# Tuning a nanobody against a small structural protein

The starting design was a 122-residue nanobody modelled against a mostly helical patch on a structural protein. The target sequence may represent just one domain of that protein.

Target sequence: MAKRKLSSWCKAVRIEMIKRDWGVEELAHAVKMSREYTSSVINGRVYSAPAVKIISDTLNIEETANSLNVE

Starting nanobody: QVQLQESGGGLVQPGGSLRLSCSASGSISNIISVGWYRQALGKQRELVANIYRSGYIYYIDSVKGRFTISRDNAKNMVYLQMNSLKPEDTAVYFCNALVIDRSRPGKLEDYWGQGTQVTVSS

In silico complex, binder last:
Amino acid sequence: MAKRKLSSWCKAVRIEMIKRDWGVEELAHAVKMSREYTSSVINGRVYSAPAVKIISDTLNIEETANSLNVE
Amino acid sequence: QVQLQESGGGLVQPGGSLRLSCSASGSISNIISVGWYRQALGKQRELVANIYRSGYIYYIDSVKGRFTISRDNAKNMVYLQMNSLKPEDTAVYFCNALVIDRSRPGKLEDYWGQGTQVTVSS
Repeated sequence: MAKRKLSSWCKAVRIEMIKRDWGVEELAHAVKMSREYTSSVINGRVYSAPAVKIISDTLNIEETANSLNVE
Repeated sequence: QVQLQESGGGLVQPGGSLRLSCSASGSISNIISVGWYRQALGKQRELVANIYRSGYIYYIDSVKGRFTISRDNAKNMVYLQMNSLKPEDTAVYFCNALVIDRSRPGKLEDYWGQGTQVTVSS
């Protein structure tokens, strides 16, 4: 199976996490979601408009779809 | 350092209302969210409602439509208006502030108030 293509939003999340020296644990703590769910959203495995909104606000980035599907 | 002080808990009958208040003081410019957790006897502390620095608000499903979180930035206060209270809402309610730790760049710290008891009983 080919590697999953990440949306520009997921890439922006990764960039902000690198800037802050955050792993998934730190992001999950900041957004008050489980580590597993947070990982799924930021890697595009789960689409969740509410989670995208919360993560985008926390990292101060523009929200877009976290997958190749509708926002 | 952030200091949090809750108030407004008490005993109320089912269907009643209470308004919880959380006063924040100290190094409050670094707070990224303020919220309310609750812990019922014998259970783990659970998130109830949260307000992020941007103003976005989250509620758990069991309180949607009944609880309202709000913020007064001029007074450094966060409120939880609890309406249509049920016995299941009985718990100690804690105010939480999530803060970026300036002494450890990129590190997050939780600050907690002492808790305020809410009891819903006939």

Every structure and outcome here came from computational prediction, and none was measured in a lab. Residues are numbered sequentially along each chain, not by an antibody scheme.

The nanobody gathered several side chains around the target's loop residue K32. Framework residues Y37 and L47 lay against it, while N50 and N96 formed hydrogen bonds to it. In CDR2, Y52 met the target's V31 and I54, S54 hydrogen-bonded to its D57, and Y56 rested on its K53 and I54. In CDR3, L98, G106, L108 and D110 together covered the target's W22, H29 and A30.

Each design was compared with the reference, meaning the best design so far, beginning with this one.

## 1. L108R in CDR3

Where L108R was made, predicted affinity was roughly preserved. Leucine had rested on the target's W22 and A30, whereas arginine, in a shifted pose, hydrogen-bonded to the target's T58 and D57 backbone. The binder's Y37 and Y52 gained hydrogen bonds to target K32, but N50 lost its own, and L98 left target H29 and A30. Gains and losses may have cancelled, and the reference was unchanged.

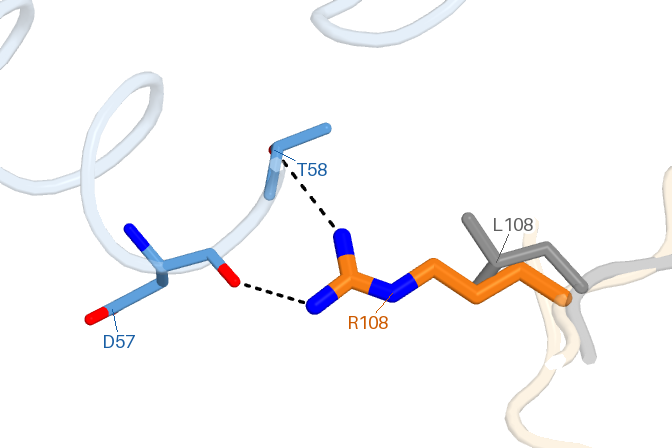
L108R near target D57 and T58, with the old binder overlaid on the new pose, the old side chain gray, the new one orange and target residues blue. These views use one predicted model apiece and draw its polar contacts as dashes; the text counts only contacts that most of the models share.

## 2. G106I in CDR3

The call for G106I was that predicted binding stayed about flat. The glycine backbone had hydrogen-bonded to the target's W22. The isoleucine variant could not be placed reliably, so contacts offered no explanation for the tie. Glycine stayed in the reference.

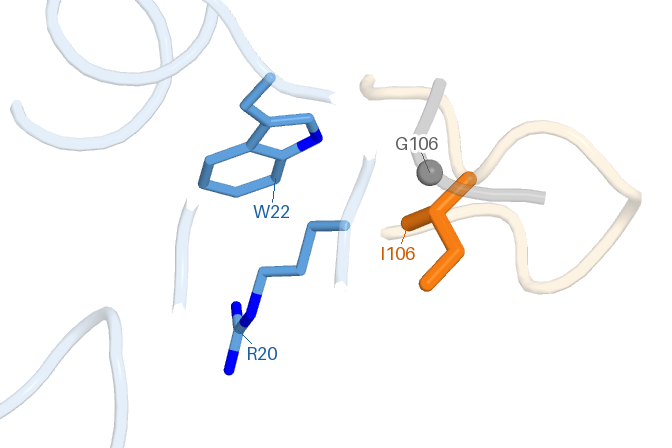
G106I beside target R20 and W22.

## 3. I32L in CDR1

The binder bearing I32L was predicted to engage the target more tightly than the reference did. Isoleucine had only grazed the target's A30, and leucine brushed both A30 and T58. Elsewhere, the backbone of binder S54 gained a hydrogen bond to target D57. Moving the side chain's branch point outward may have let the neighboring loops settle more comfortably. This design became the reference.

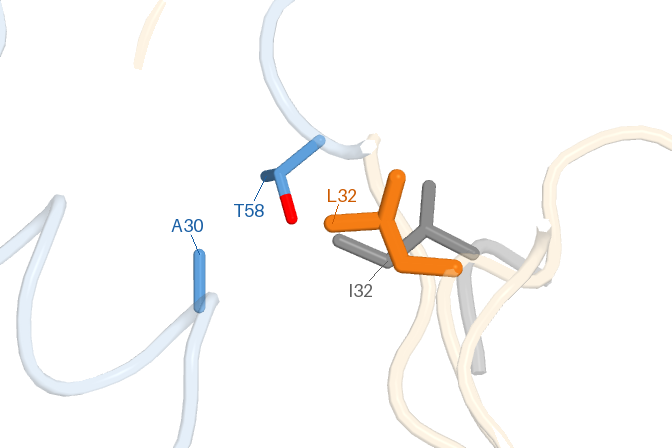
I32L with target A30 and T58.

## 4. L98H in CDR3

With L98H, modelled affinity fell sharply, and the substitution was dropped. Leucine had nestled against the target's H29, A30 and K32, where a ring face, a methyl group and the lysine's hydrocarbon stem can all offer nonpolar surface. Histidine is flatter and more polar, a plausible mismatch, though there was no dependable pose to confirm it.

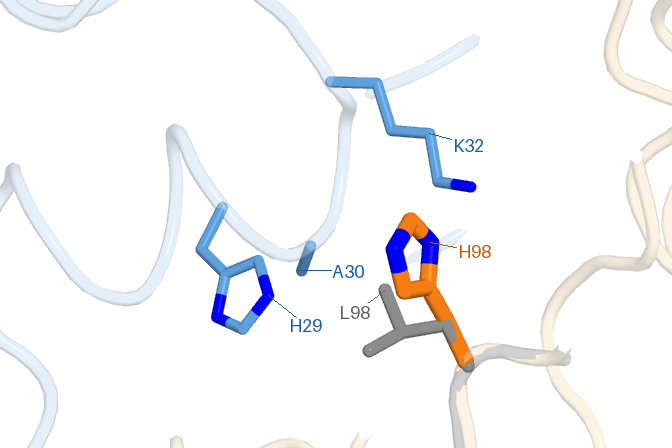
L98H overlaid on the earlier design's pose, with target H29, A30 and K32.

## 5. L108S in CDR3

For L108S, predicted binding was down. In the reference, leucine spanned the target's W22, E26, H29 and A30. A small, polar serine probably could not cover that surface, although the variant's placement was uncertain. Leucine was retained.

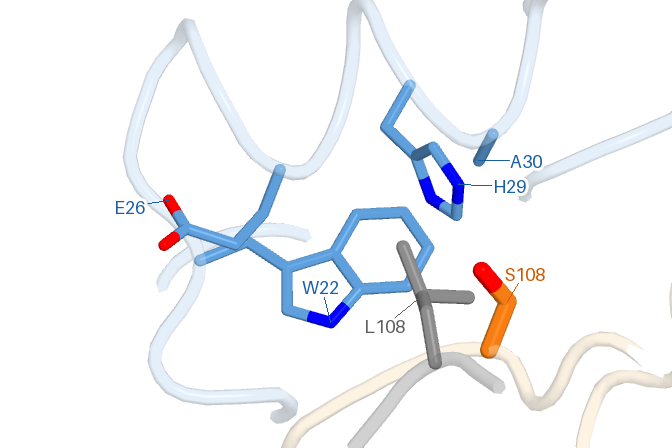
L108S with target W22, E26, H29 and A30.

## 6. L98F in CDR3

The binder carrying L98F was expected to hold the target far less tightly than the reference, and it was set aside. No trustworthy pose emerged. Phenylalanine is hydrophobic like leucine, so the loss suggested that size and shape also mattered against the target's H29, A30 and K32.

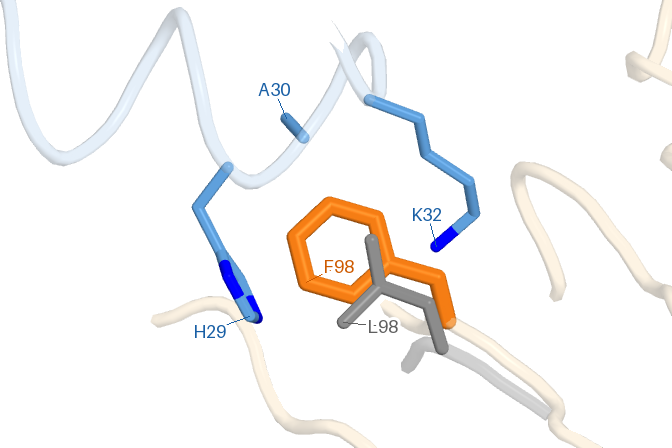
L98F beside target H29, A30 and K32.

## 7. L108F in CDR3

Where L108F was made, computed affinity declined. An aromatic ring might seem a natural partner for the target's W22, but leucine had also fitted against the helix bearing E26, H29 and A30. The rigid ring may have suited that combined surface less well, though its position remained unresolved. The reference kept leucine.

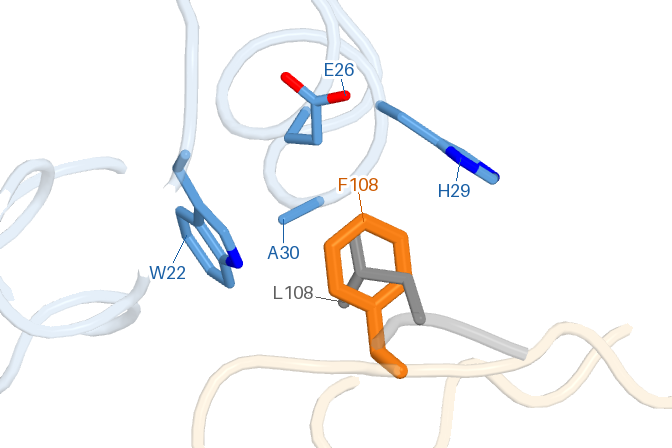
L108F alongside target W22, E26, H29 and A30.

## 8. L98Y in CDR3

The prediction for L98Y put binding far down. Tyrosine brought a bulky ring and a hydroxyl to the spot where leucine had met the target's H29, A30 and K32. The variant had no reliable placement, but its resemblance to the histidine and phenylalanine results suggested that rings fitted poorly here. It was not carried forward.

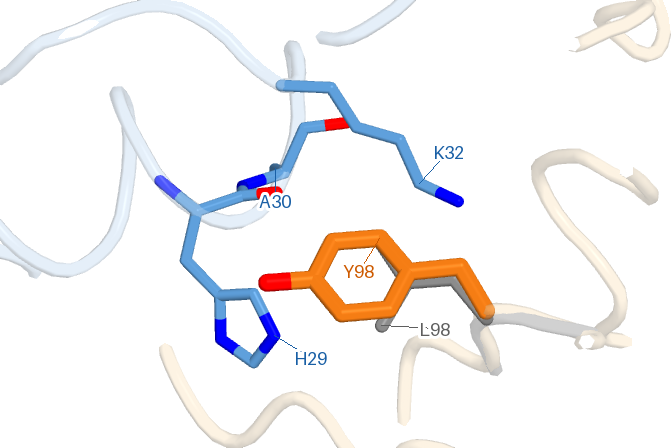
L98Y overlaid on the earlier design's pose, with target H29, A30 and K32.

## 9. D110N in CDR3

The binder bearing D110N was predicted to engage the target much more weakly than the reference. Aspartate had hydrogen-bonded to the target's H29. Asparagine is nearly the same size, but it loses the negative charge and replaces an acceptor oxygen with a donor group. The carboxylate may therefore have been important, although the variant's contacts could not be established. Aspartate stayed.

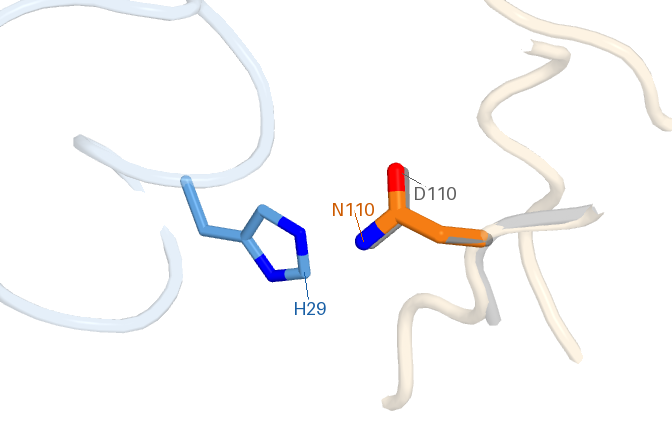
D110N overlaid on the earlier design's pose, with target H29.

## 10. G106Y in CDR3

With G106Y, predicted affinity climbed. In the current reference, glycine had made a backbone-to-backbone hydrogen bond with the target's R20. Tyrosine instead lay against the target's R20 and W22, and its backbone hydrogen-bonded to W22. A broad ring can pair well with both arginine and tryptophan, which might explain why it helped where isoleucine had not. The reference became I32L/G106Y.

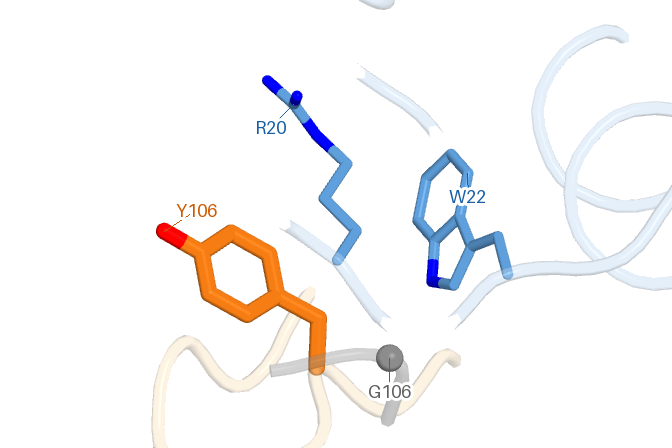
G106Y with target R20 and W22.

## 11. N50Q in CDR2

The call for N50Q was a large drop in predicted binding. Asparagine had both pressed against the target's K32 and hydrogen-bonded to it. Glutamine carries the same amide one carbon farther out, so it may have overshot the lysine, though its pose was too uncertain to tell. The reference kept asparagine.

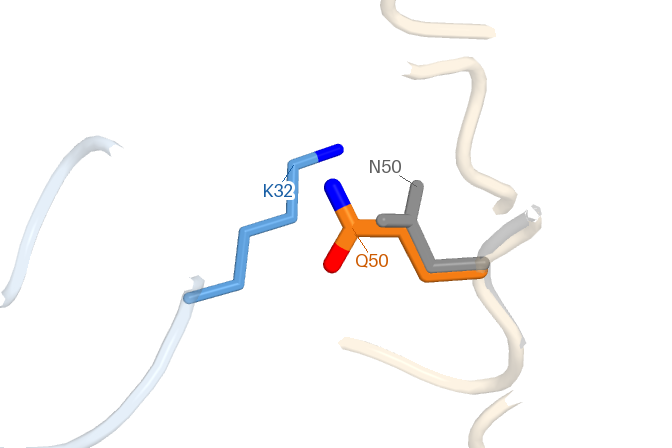
N50Q overlaid on the earlier design's pose, with target K32.

## 12. L98A in CDR3

The binder with L98A was modelled as binding less tightly than the reference and was not kept. Leucine had fitted against the target's H29, A30 and K32, while alanine only skimmed A30 and K32. The binder's Y106 and L108 also lost their packing against target W22, and L108 left target E26. Leucine thus seemed to help seat the rest of CDR3. Even so, shrinking it cost less than replacing it with a ring.

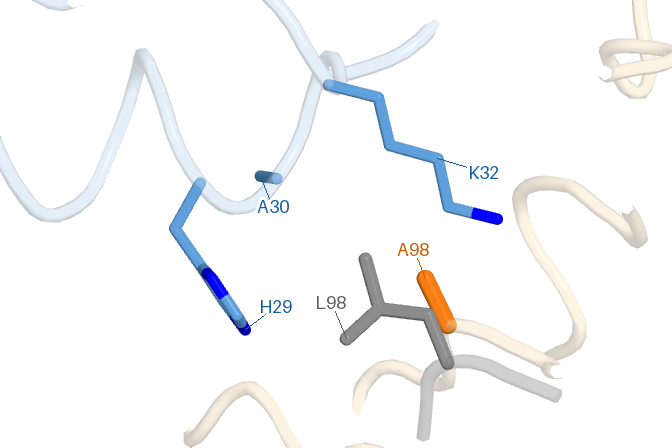
L98A near target H29, A30 and K32.

## 13. Y106I in CDR3

Where Y106I was made, expected affinity fell. Isoleucine still lay against the target's R20 and W22, but the backbone hydrogen bond to W22 disappeared, as did the contact between binder L108 and target E26. Together with the earlier tie for G106I, this suggested that hydrophobic bulk alone did not reproduce tyrosine's benefit. Tyrosine stayed.

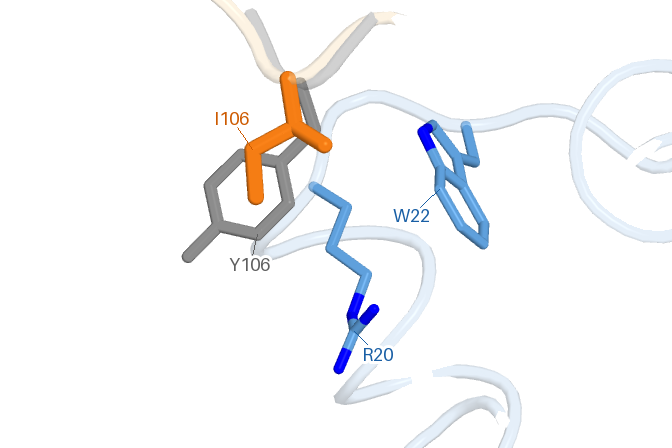
Y106I beside target R20 and W22.

## 14. L98I in CDR3

For L98I, computed binding was steeply down, so leucine remained. Isoleucine has the same atoms as leucine but branches closer to the backbone, which may have spoiled the fit against the target's H29, A30 and K32. Without a credible pose, contacts could not explain the size of the loss.

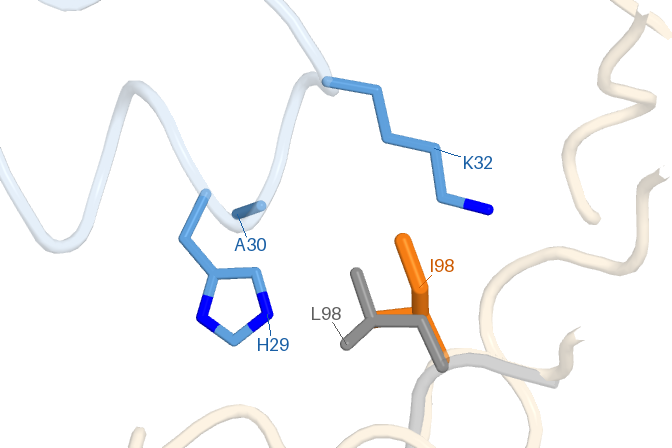
L98I overlaid on the earlier design's pose, with target H29, A30 and K32.

## 15. S54I in CDR2

The binder bearing S54I was predicted to engage the target far more tightly than the reference. Serine had touched and hydrogen-bonded to the target's D57. Isoleucine gave up that bond but stretched across the target's K53, I54 and D57. The binder's L32 also settled onto target T58, and its R53 onto target D57.

In exchange, binder Y106 lost its hydrogen bond and packing with target W22, and binder L108 left target E26. Covering more nonpolar surface on the helix probably outweighed these losses. The reference became I32L/S54I/G106Y.

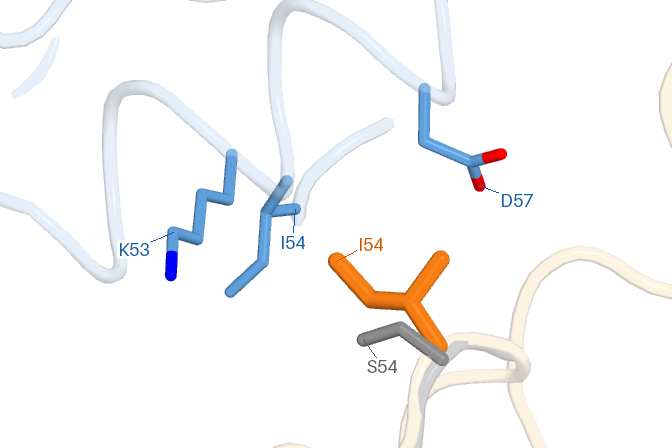
S54I with target K53, I54 and D57, the old binder overlaid on the new pose.

## 16. I54Q in CDR2

With I54Q in the binder, predicted affinity dropped. Glutamine kept contact with the target's D57 and hydrogen-bonded to it through its own backbone, but no longer covered the target's K53 and I54.

Nearby, binder R53 lost its packing on target D57 and traded one kind of hydrogen bond to it for another, while binder S33 lost its bond to target K32. New contacts from binder L32 to target A30 and from binder L47 to target K32 apparently did not compensate. Like serine, polar glutamine seemed less suited to this helix surface than isoleucine, which was retained.

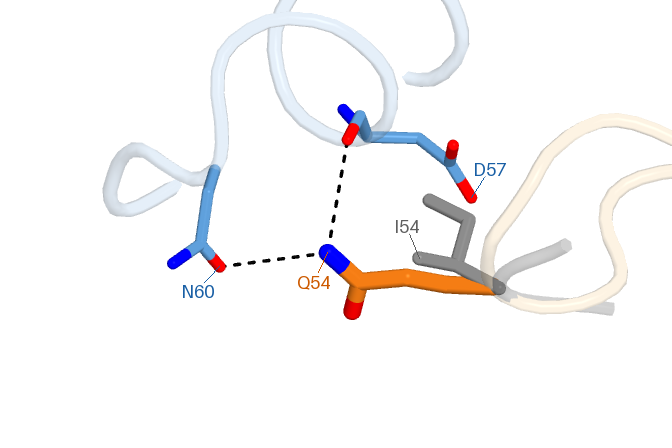
Binder substitution I54Q with target D57 and N60, the old binder overlaid on the new pose.

## The resulting design

The best design overall was I32L/S54I/G106Y. Its predicted binding was far better than that of the starting nanobody, and its interface was modelled with moderate confidence.

Final nanobody: QVQLQESGGGLVQPGGSLRLSCSASGSISNILSVGWYRQALGKQRELVANIYRIGYIYYIDSVKGRFTISRDNAKNMVYLQMNSLKPEDTAVYFCNALVIDRSRPYKLEDYWGQGTQVTVSS

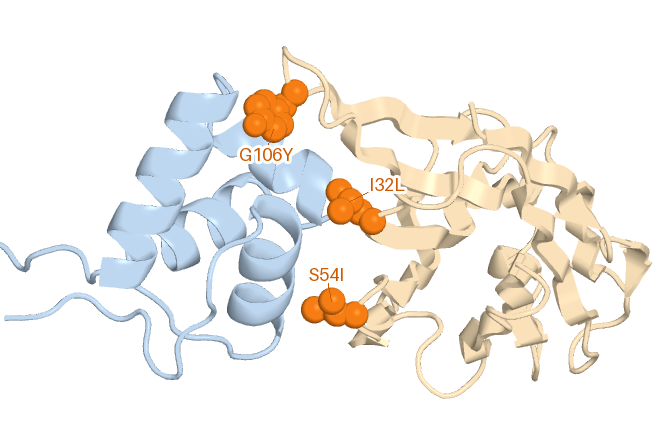
The whole final complex, with the target pale blue, the binder pale orange and the side chains that differ from the start as orange spheres.

## What this target wants from a binder

Around the target's H29, A30 and K32, the predictions favored a precise fit: leucine at binder position 98, a short amide at 50 and a carboxylate at 110. Even the conservative L98I, N50Q and D110N carried large predicted penalties. Rings at 98 were also strongly disfavored, and alanine less severely. The binder's S33 and N96 added hydrogen bonds to target K32, although neither was varied.

On either side of that center, the predictions favored well-shaped nonpolar coverage. Against the helix carrying the target's K53, I54, D57 and T58, they preferred isoleucine to serine or glutamine at binder position 54, and leucine to isoleucine at 32. The binder's Y52 and Y56 also lay on that helix, and its R53 formed a salt bridge with target D57, but alternatives to these went untested.

Near the target's R20 and W22, the predictions favored tyrosine over glycine or isoleucine at binder position 106. At 108 they favored keeping leucine and avoiding serine or phenylalanine, while arginine only drew level, in a shifted pose.